# Reworking an antibody Fv against a stress-response A/B barrel domain

The target was the stress-response A/B barrel domain-containing protein, or possibly one domain of it. The binder was an antibody Fv, a paired heavy-chain and light-chain variable domain. Structures and outcomes alike were computed: each verdict is a prediction model's reading of the interface, not a laboratory measurement. Residues are numbered sequentially along each chain, not by an antibody scheme.

Target sequence: MNIYTIYAELAEGVKDKEFVEKITEYFNTLPQLHAFRITRMKLGFRSADLGEWRIDMEFKTMQDLDDAMDRVLYAKDTMQAHIGFAKLVDADSLDHFLYRDWPDEV

Starting design: VH: QVQLVQSGAEMKKPGASVKVSCKASGYDFTDHDIHWVRQAPGQGLEWMGWIDPDSGNTNYAQKFQDWVTMTRDTSINTAYMELRLRSDDTAVYYCARALYLFNHEQLGDWGQGTLVTVSS VL: DIQMTQSPSFLSASVGDRVTITCRASQGRSNFLAWYQQKPGKAPKLLIYALFFLQRGVPSRFGGSGSGTEFTLTISSLQPEDFATYYCQQYRGGLLTFGPGTKVEIK

Computed backbone of the complex, before any changes:
């Protein structure tokens, strides 16, 4: 499994439910998305200042991930849904990572 | 299918202005910011600013703030960059369509460039 | 406000070589760096967006990585069509900044 992970803070005054609704609309535009998980940081100190919200997006193949990201750039429905949740995020807080399972999948 | 077609080369003197056009096709013109980027002969890329074609809002690089004006005409899917020229403004001027991701933009489609030569 | 540097400024390489180009930002938390290829007399072409995603039609020999303020573009096996100038680009606070470029030439 390929896991695209985002850490973010919400923009000032944004309600949790509004963000979850908007990012769920975005997930629903991605046929390539296998699964997702939304979590919030409970406790932690780290050297990197990561955002409170963690969003994991799972893709079976790298091609699925590439195709999903291509939809963000070019498909009007996905692009609009992406804008809908992205404007609710503090843009300066965003970090993203790509993880793979251990051991590597066959 | 996406095309950005720019107006032809210009020869100008310092103190004159130039207005370069960029006609877009193959997409919904108001869905994407248009950026202007210049490149002096033998030099790197220099970002000048962007325009949001839907609102007409602009954001200019500080260097160009008092010298450039970016406009658009949504009825003909055309963006414009007008620059009050100085002797060091000889460059190829590009328009480019922004692609949006997480409040960040990168330039996925480019015009062919317009050479503006400034000579005394 | 962000200053970008690239190293090396110039690189001579042979077909089949592995090439690595480094970009550094002076400040900011940038995980959304783009890379462009430009051939003489042509407009730049987007290669990589958001650090590591390949643009449409870009061959898999291109890869991007990095963290913090240091970023790399790698070409795993240089091809004849890859001789060009490469630029990194950052976008922050509505402002777009290019690196100074790295020219890759035939040895």
């Amino acid at each position: 499994m390929n896991i695209y992970t985002i850490y973010a803070e919400l923009a000032e005054g944004v309600k949790d439910k509004e963000f979850v609704e908007k990012i769920t609309e975005y997930f629903n535009t991605l046929p390539q998305l296998h699964a997702f998980r939304i979590t919030r940081m409970k406790l932690g100190f780290r050297s990197a200042d990561l955002g409170e919200w963690r969003i994991d997006m799972e893709f079976k193949t790298m091609q699925d991930l590439d195709d999903a990201m291509d939809r963000v750039l070019y498909a009007k429905d996905t692009m609009q849904a992406h804008i809908g949740f992205a404007k609710l995020v503090d843009a300066d807080s965003l970090d993203h990572f790509l993880y793979r399972d251990w051991p590597d999948e066959v | 299918q996406v095309q950005l077609v720019q107006s032809g080369a210009e020869m100008k003197k310092p103190g004159a202005s130039v207005k370069v056009s960029c006609k877009a096709s193959g997409y919904d013109f108001t869905d994407h910011d248009i950026h202007w980027v210049r490149q002096a002969p033998g030099q790197g890329l220099e970002w000048m600013g962007w325009i949001d074609p839907d609102s007409g809002n602009t954001n200019y690089a500080q260097k160009f703030q008092d010298w450039v004006t970016m406009t658009r005409d949504t009825s003909i899917n055309t963006a414009y960059m007008e620059l009050r020229l100085r002797s060091d403004d000889t460059a190829v001027y590009y328009c480019a369509r922004a692609l949006y991701l997480f409040n960040h933009e990168q330039l996925g489609d480019w015009g062919q460039g317009t050479l503006v030569t400034v000579s005394s | 406000d962000i200053q970008m540097t690239q190293s090396p400024s110039f690189l001579s390489a042979s077909v089949g070589d592995r090439v690595t180009i480094t970009c550094r930002a002076s400040q900011g938390r940038s995980n959304f760096l783009a890379w462009y290829q430009q051939k003489p007399g042509k407009a730049p072409k987007l290669l990589i967006y958001a650090l590591f995603f390949l643009q449409r039609g870009v061959p898999s020999r291109f890869g991007g990585s990095g963290s913090g303020t240091e970023f790399t573009l790698t070409i795993s096996s240089l091809q004849p069509e890859d001789f060009a100038t490469y630029y990194c680009q950052q976008y922050r606070g509505g402002l777009l900044t290019f690196g100074p470029g790295t020219k890759v030439e035939i040895k």

In the starting model, the heavy-chain CDR-H3 lay across a largely hydrophobic surface. Leu99 packed against target Leu73 and Tyr74, Leu101 against Met69, and Asn103 against Ala91. Phe102 sat among target Ile6, His82, Phe85 and Leu94, and its backbone hydrogen-bonded to His82. In CDR-H1, Asp28 and Asp31 both formed salt bridges with target Lys76.

The light chain covered the neighboring surface. Arg29 and Asn31 in CDR-L1 engaged target Asp95, and Asn31 and Phe32 also contacted His96. Framework Tyr49 packed on target Met69 and Leu73. In CDR-L2, Phe52 and Phe53 covered Tyr4 and nearby hydrophobic residues, Gln55 hydrogen-bonded to Tyr74, and Arg56 formed a salt bridge with Asp70.

## Light-chain p.Tyr49Trp/p.Leu51Gln

The double mutant p.Tyr49Trp/p.Leu51Gln modelled cleanly, but its predicted affinity went down, so the starting design remained the working design. Trp49 kept the framework tyrosine's packing on target Met69 and Leu73. At position 51 in CDR-L2, leucine and glutamine alike made only marginal contact with target His96. Elsewhere, heavy-chain Leu101 lost its packing on target Met69. The bulkier tryptophan may have disturbed that neighborhood, but the pair was not separated.

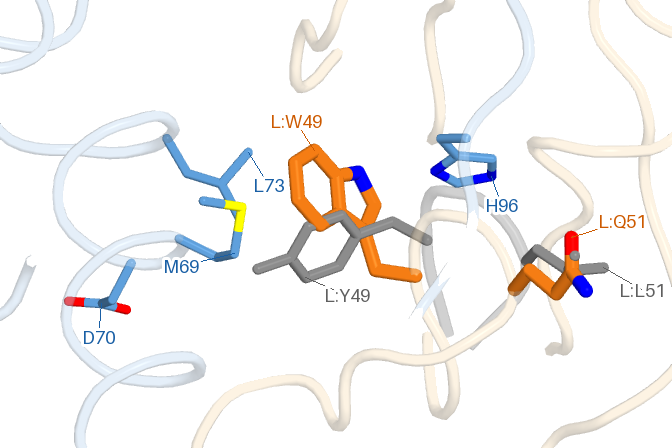
Close-up of light-chain p.Tyr49Trp/p.Leu51Gln, with the old side chains in gray, the new ones in orange, and target Met69, Asp70, Leu73 and His96 in blue. Here and below, any dashes link polar atoms that lie close in one sampled model; a bond that most other predictions lack is treated as absent in the text.

## Light-chain p.Tyr49Arg

For this target, p.Tyr49Arg was predicted to be strongly unfavorable, and the working design stood. Arg49 formed salt bridges with target Asp66 and Asp70 and still packed on Leu73, but the tyrosine's packing on Met69 was gone. Light-chain Asn31 also lost its hydrogen bond to target Asp95 and its packing on His96, while Arg29 picked up packing on Ser93. The new charge pairs apparently did not repay the loss of an aromatic side chain and of the Asn31 contacts.

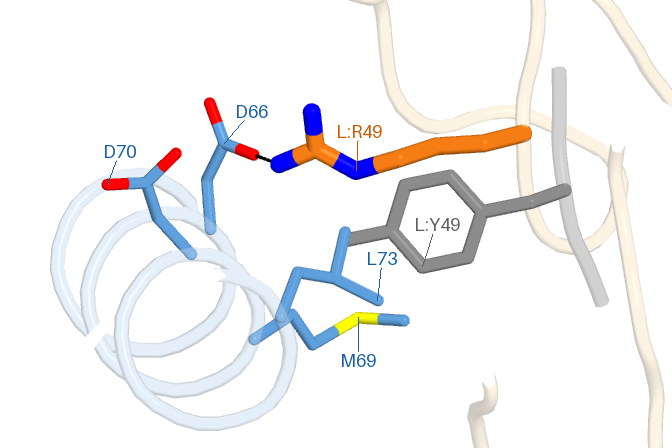
Close-up of light-chain p.Tyr49Arg with target Asp66, Met69, Asp70 and Leu73.

## Heavy-chain p.Phe102Leu/p.Asn103Gly

The p.Phe102Leu/p.Asn103Gly mutant was predicted to hold the target tighter than the working design did, and it took over that role. Both mutations lay in CDR-H3. Leu102 kept the packing on target Ile6, His82 and Phe85 and the backbone hydrogen bond to His82, giving up only Leu94. Gly103 reduced the asparagine's packing on Ala91 to a glancing contact. Heavy-chain Tyr100 now packed on target Ala86, and light-chain Arg92 on Asp92. The smaller side chains may have let the loop settle closer, though the gain cannot be assigned to either one.

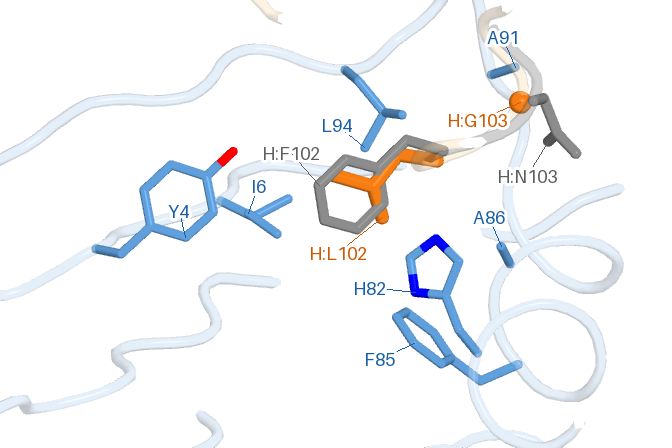
Close-up of heavy-chain p.Phe102Leu/p.Asn103Gly with target Tyr4, Ile6, His82, Phe85, Ala86, Ala91 and Leu94.

## Light-chain p.Asn31Ala/p.Phe32Leu

Judged against the working design, the p.Asn31Ala/p.Phe32Leu mutant had a looser predicted hold, and it was not carried forward. In CDR-L1, Asn31 had hydrogen-bonded to target Asp95, made a backbone hydrogen bond to His96 and packed on that histidine; Ala31 kept no steady contact. Leu32 retained packing on His96 but lost Leu94. Light-chain Phe52 and Phe53 also gave up contacts, with His96 and Tyr4 respectively. Alanine has no polar side-chain group to offer Asp95, a likely part of the cost, although the leucine may have contributed.

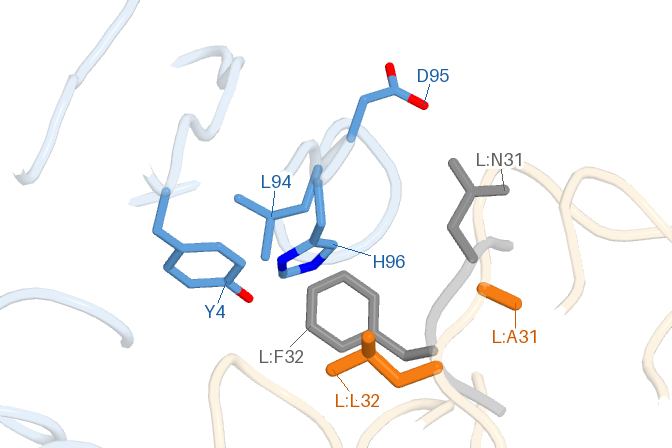
Close-up of light-chain p.Asn31Ala/p.Phe32Leu with target Tyr4, Leu94, Asp95 and His96.

## Light-chain p.Ala50Asn

Built from the working design, the p.Ala50Asn mutant was predicted to be the weaker binder of the two, and the working design was retained. Position 50, in CDR-L2, sat at the edge of target His96, and asparagine touched it as lightly as alanine had. Light-chain Arg92 lost its packing on target Asp92, while heavy-chain Leu101 gained Val72. These contacts do not clearly explain the result.

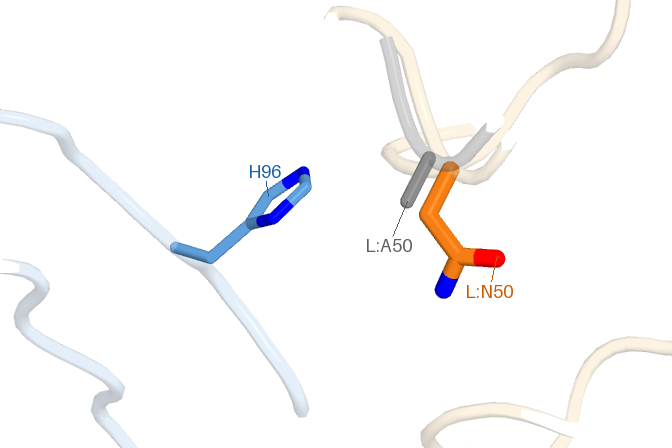
Close-up of light-chain p.Ala50Asn with target His96.

## Heavy-chain p.Leu99Met/p.Leu102Phe

The p.Leu99Met/p.Leu102Phe mutant gave a sound model with its predicted affinity marked down, so the working design did not change. In CDR-H3, Met99 preserved the leucine's packing on target Leu73 and Tyr74. Phe102 kept every contact of Leu102, including the backbone hydrogen bond to target His82, and recovered Leu94. On contacts alone this mutant looked no poorer, so the contacts leave its lower ranking unexplained.

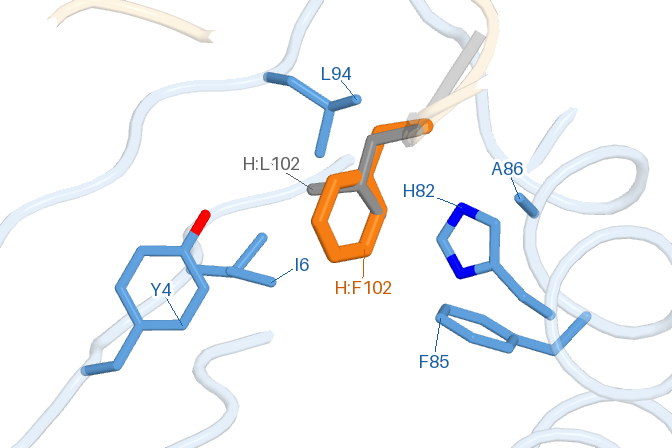
Close-up of heavy-chain p.Leu102Phe with target Tyr4, Ile6, His82, Phe85, Ala86 and Leu94.

## Heavy-chain p.His32Tyr/p.His104Arg

The pair p.His32Tyr/p.His104Arg was predicted to be favorable against the target, and the mutant became the working design. In CDR-H1, Tyr32 kept the histidine's packing on target Met79 and added a side-chain hydrogen bond to the backbone of Leu73. In CDR-H3, Arg104 replaced a histidine that had only grazed Ala91 and Leu94, and its side chain hydrogen-bonded to the Ala91 backbone. Two added polar contacts plausibly account for the gain, but their shares are unknown.

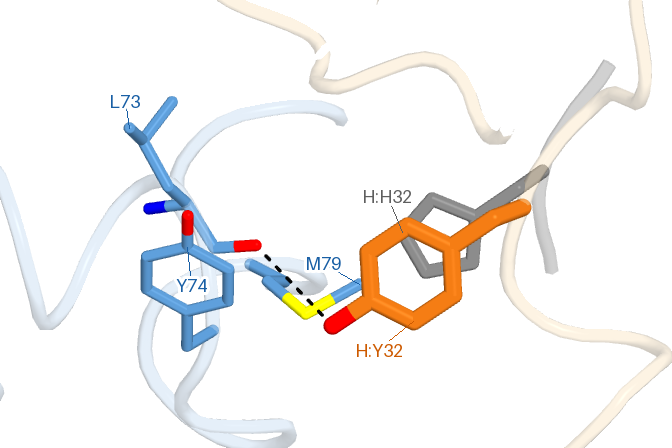
Close-up of heavy-chain p.His32Tyr with target Leu73, Tyr74 and Met79.

## Heavy-chain p.Leu101Phe

The p.Leu101Phe mutation left the binder's predicted hold on the target tighter than before, and this mutant became the working design. Leu101, in CDR-H3, had packed only on target Met69. Phe101 packed on Tyr4, Met69, Val72, Leu73 and His82. As the only mutation made, it can be credited with the gain, probably because a larger aromatic side chain covers more of this hydrophobic surface.

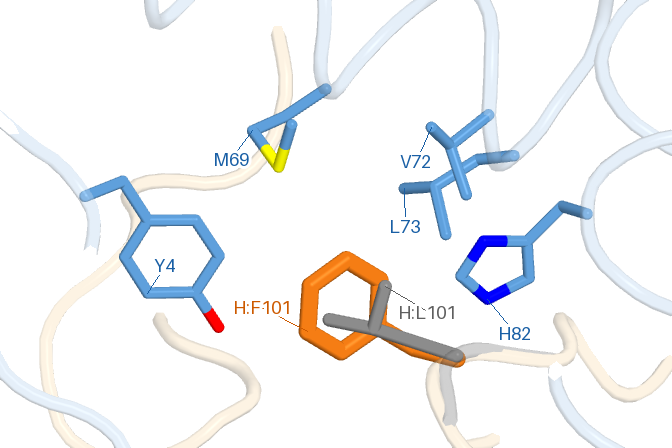
Close-up of heavy-chain p.Leu101Phe with target Tyr4, Met69, Val72, Leu73 and His82.

## Heavy-chain p.Leu102His

Measured against the working design, the p.Leu102His mutant had a far looser predicted hold, and it was dropped. Leu102 had packed on target Ile6, His82 and Phe85 and made its backbone hydrogen bond to His82. His102 only grazed Ile83, and the whole binding pose shifted. The heavy-chain Asp28 and Asp31 salt bridges to target Lys76 disappeared, as did the Tyr32 hydrogen bond to Leu73. A more polar side chain probably suited this hydrophobic site poorly.

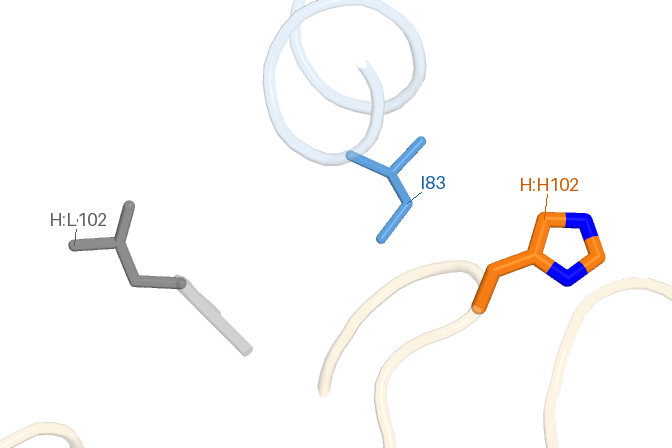
Close-up of heavy-chain p.Leu102His with target Ile83, the old binder laid onto the new pose.

## Heavy-chain p.Leu102Gln

The p.Leu102Gln mutant, also built from the working design, was predicted to be much the weaker binder, and the working design stayed in place. Gln102 kept none of the leucine's contacts and only brushed target Lys87. Heavy-chain Tyr32 lost its hydrogen bond to Leu73, Phe101 its packing on Tyr4, and light-chain Asn31 its hydrogen bond to Asp95. Glutamine's polarity is again the likely problem in a site lined by target Ile6 and Phe85.

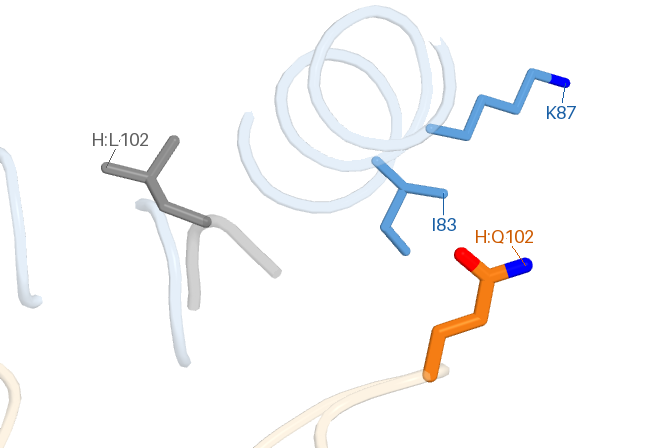
Close-up of heavy-chain p.Leu102Gln with target Ile83 and Lys87, the old binder laid onto the new pose.

## Light-chain p.Arg29Pro/p.Gln55His

The p.Arg29Pro/p.Gln55His mutant modelled acceptably, with predicted affinity essentially flat, and the working design was kept. In CDR-L1, Pro29 lost the arginine's salt bridge with target Asp95 and made no steady contact of its own. In CDR-L2, His55 preserved the hydrogen bond to Tyr74. The Arg29 salt bridge may therefore contribute little, unless His55 brought a compensating benefit that the contacts do not show.

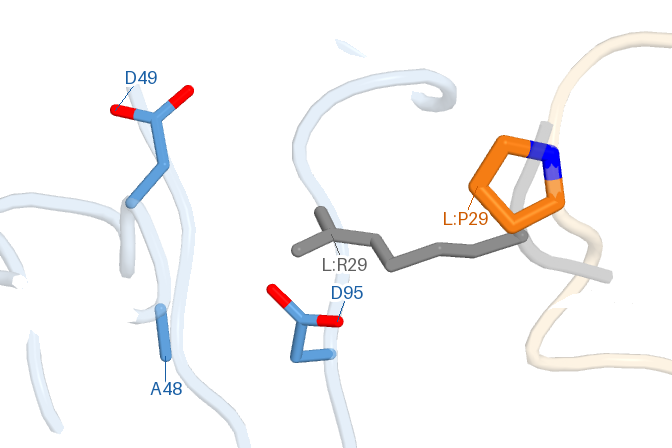
Close-up of light-chain p.Arg29Pro with target Ala48, Asp49 and Asp95.

## Light-chain p.Arg29Lys/p.Ala50Asn

Toward the target, p.Arg29Lys/p.Ala50Asn was predicted to be unfavorable, and it was not adopted. Lys29 kept the positive charge and the salt bridge with target Asp95, and added packing there plus side-chain hydrogen bonds to the backbones of Asp49 and Ser93. Asn50 again made only marginal contact with His96. Because p.Ala50Asn had also ranked worse alone, in an earlier background, it may be responsible here, but the lysine was never tested by itself.

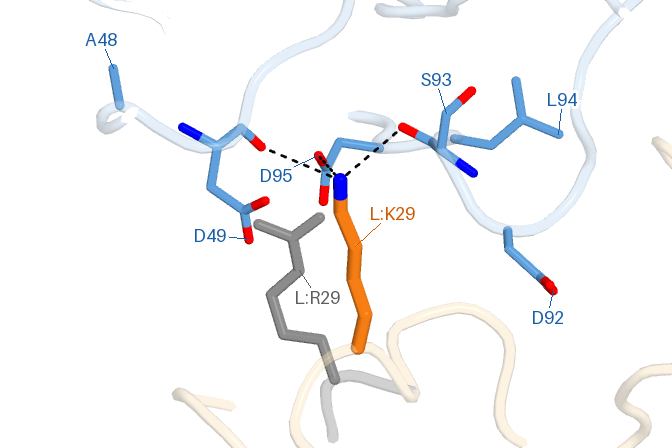
Close-up of light-chain p.Arg29Lys with target Ala48, Asp49, Asp92, Ser93, Leu94 and Asp95.

## Light-chain p.Gly93Lys

The p.Gly93Lys mutation left the binder's predicted hold about as it was, and the working design continued unchanged. Gly93, in CDR-L3, had no steady target contact. Lys93 only skimmed target Asp92, while the light-chain Ala50 backbone gained a hydrogen bond to His96. The opposite charges could attract, but so slight a contact probably added little.

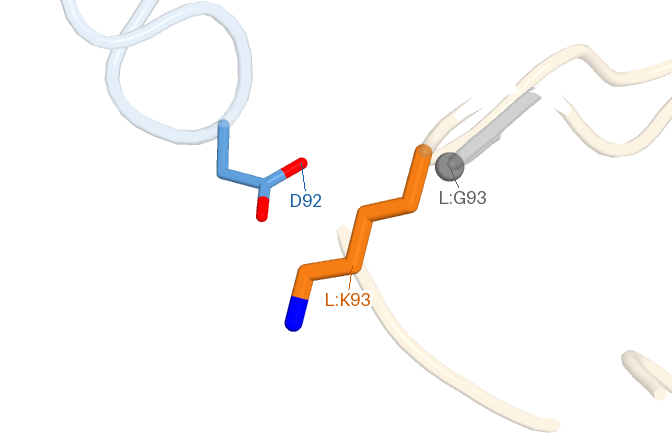
Close-up of light-chain p.Gly93Lys with target Asp92.

## Heavy-chain p.Leu99Arg with light-chain p.Leu51Ser

Compared with the working design, the p.Leu99Arg/p.Leu51Ser mutant had a far looser predicted hold, and it went no further. In CDR-H3, Arg99 still packed on target Leu73 but lost Tyr74. In CDR-L2, Ser51 lost the leucine's faint contact with His96. Heavy-chain Phe101 also lost Leu73, and light-chain Asn31 lost its hydrogen bonds to Asp95 and His96. A charged side chain on a hydrophobic patch is a plausible cause, though the serine cannot be excluded.

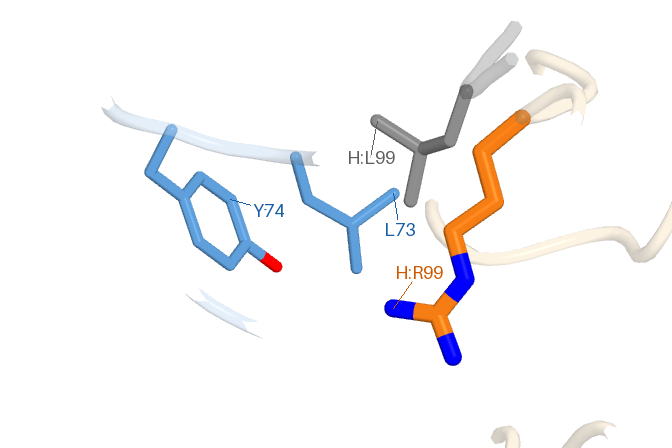
Close-up of heavy-chain p.Leu99Arg with target Leu73 and Tyr74.

## Heavy-chain p.Phe101Leu with light-chain p.Gln55His

Made from the working design, the p.Phe101Leu/p.Gln55His mutant was predicted to be a far weaker binder, and the working design held its place. Leu101 packed only on target His82, losing Tyr4, Met69, Val72 and Leu73. His55 kept the hydrogen bond to Tyr74, as it had alongside p.Arg29Pro. The smaller side chain at position 101 is the likelier cause, although the two mutations were not separated here.

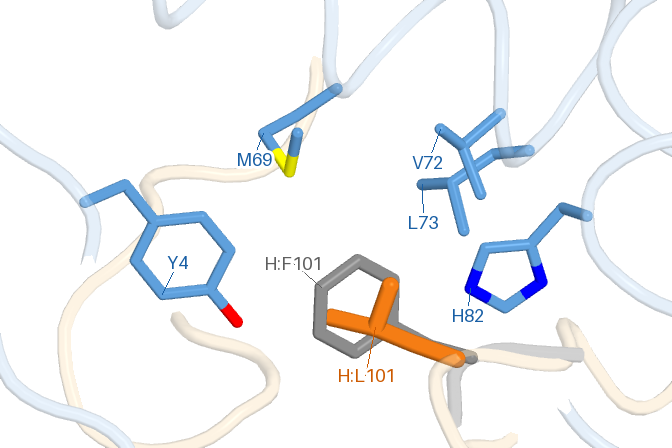
Close-up of heavy-chain p.Phe101Leu with target Tyr4, Met69, Val72, Leu73 and His82.

## Heavy-chain p.Leu102Lys with light-chain p.Tyr49Phe

The p.Leu102Lys/p.Tyr49Phe mutant yielded a usable model, but its predicted affinity was sharply down, and the working design was kept. Lys102 lost all the leucine's contacts and barely met target Ala91. Phe49 packed on Met69 and Leu73. The pose shifted: heavy-chain Phe101 moved onto Ile83, Ala86 and Lys87, while the Asp28 and Asp31 salt bridges and the Tyr32 hydrogen bond vanished. A charged lysine probably fitted poorly in the hydrophobic site, but the effect of Phe49 remains unresolved.

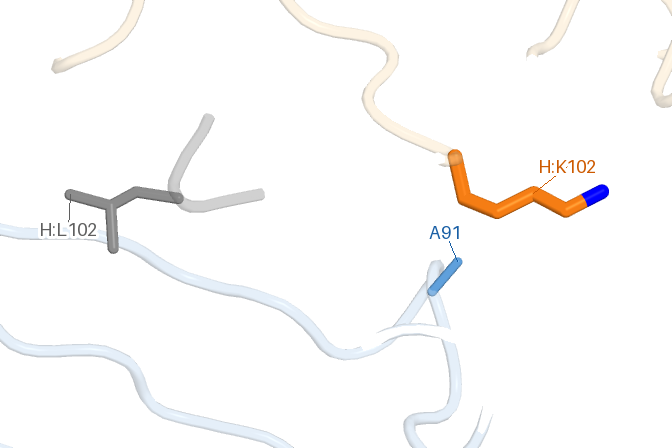
Close-up of heavy-chain p.Leu102Lys with target Ala91, the old binder laid onto the new pose.

## The final design

The best design overall was the p.Leu101Phe mutant, which also carried heavy-chain p.His32Tyr, p.Phe102Leu, p.Asn103Gly and p.His104Arg. Its light chain was unchanged. It was predicted to bind far better than the starting design, through a confidently modelled interface.

Final design: VH: QVQLVQSGAEMKKPGASVKVSCKASGYDFTDYDIHWVRQAPGQGLEWMGWIDPDSGNTNYAQKFQDWVTMTRDTSINTAYMELRLRSDDTAVYYCARALYFLGREQLGDWGQGTLVTVSS VL: DIQMTQSPSFLSASVGDRVTITCRASQGRSNFLAWYQQKPGKAPKLLIYALFFLQRGVPSRFGGSGSGTEFTLTISSLQPEDFATYYCQQYRGGLLTFGPGTKVEIK

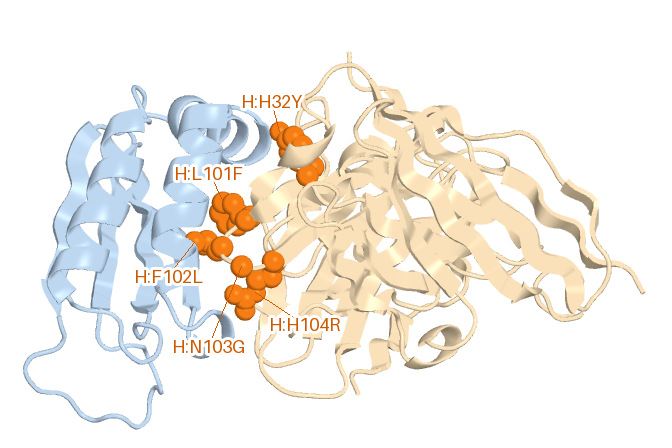
The whole final complex, with the target in pale blue, the binder in pale orange, and the side chains that differ from the start as orange spheres.

## What this target wants from a binder

The predictions favored a hydrophobic CDR-H3 against the surface around target Tyr4, Ile6, Met69, Leu73, His82 and Phe85. Heavy-chain position 101 called for a large aromatic: phenylalanine gained on its own, and the mutant that returned to leucine fell sharply. Position 102 needed a hydrophobic side chain. Leucine served best in the designs carried forward, whereas histidine and glutamine alone, and lysine in a pair, each cost a great deal. Phenylalanine there remains less certain, since both comparisons with leucine involved a second mutation. Leucine at position 99 was also favored, but its methionine and arginine replacements were tested only in pairs.

Around that core, the models favored polar contacts at the rim. Heavy-chain Asp28 and Asp31 paired with target Lys76, and both salt bridges were lost in the two mutants whose pose shifted. Tyr32 and Arg104 arrived together in an improved mutant, each reaching the target's backbone.

On the light chain, the predictions favored keeping Tyr49, with arginine clearly disfavored and tryptophan and phenylalanine tested only in pairs. They also favored keeping Ala50 over asparagine, and probably Asn31 and Phe32, which were changed only together. Positions 29, 55 and 93 seemed more tolerant, though added charge or extra contacts there brought no predicted gain. The main things to avoid were polar or charged side chains at heavy-chain position 102 and the loss of aromatic bulk at position 101.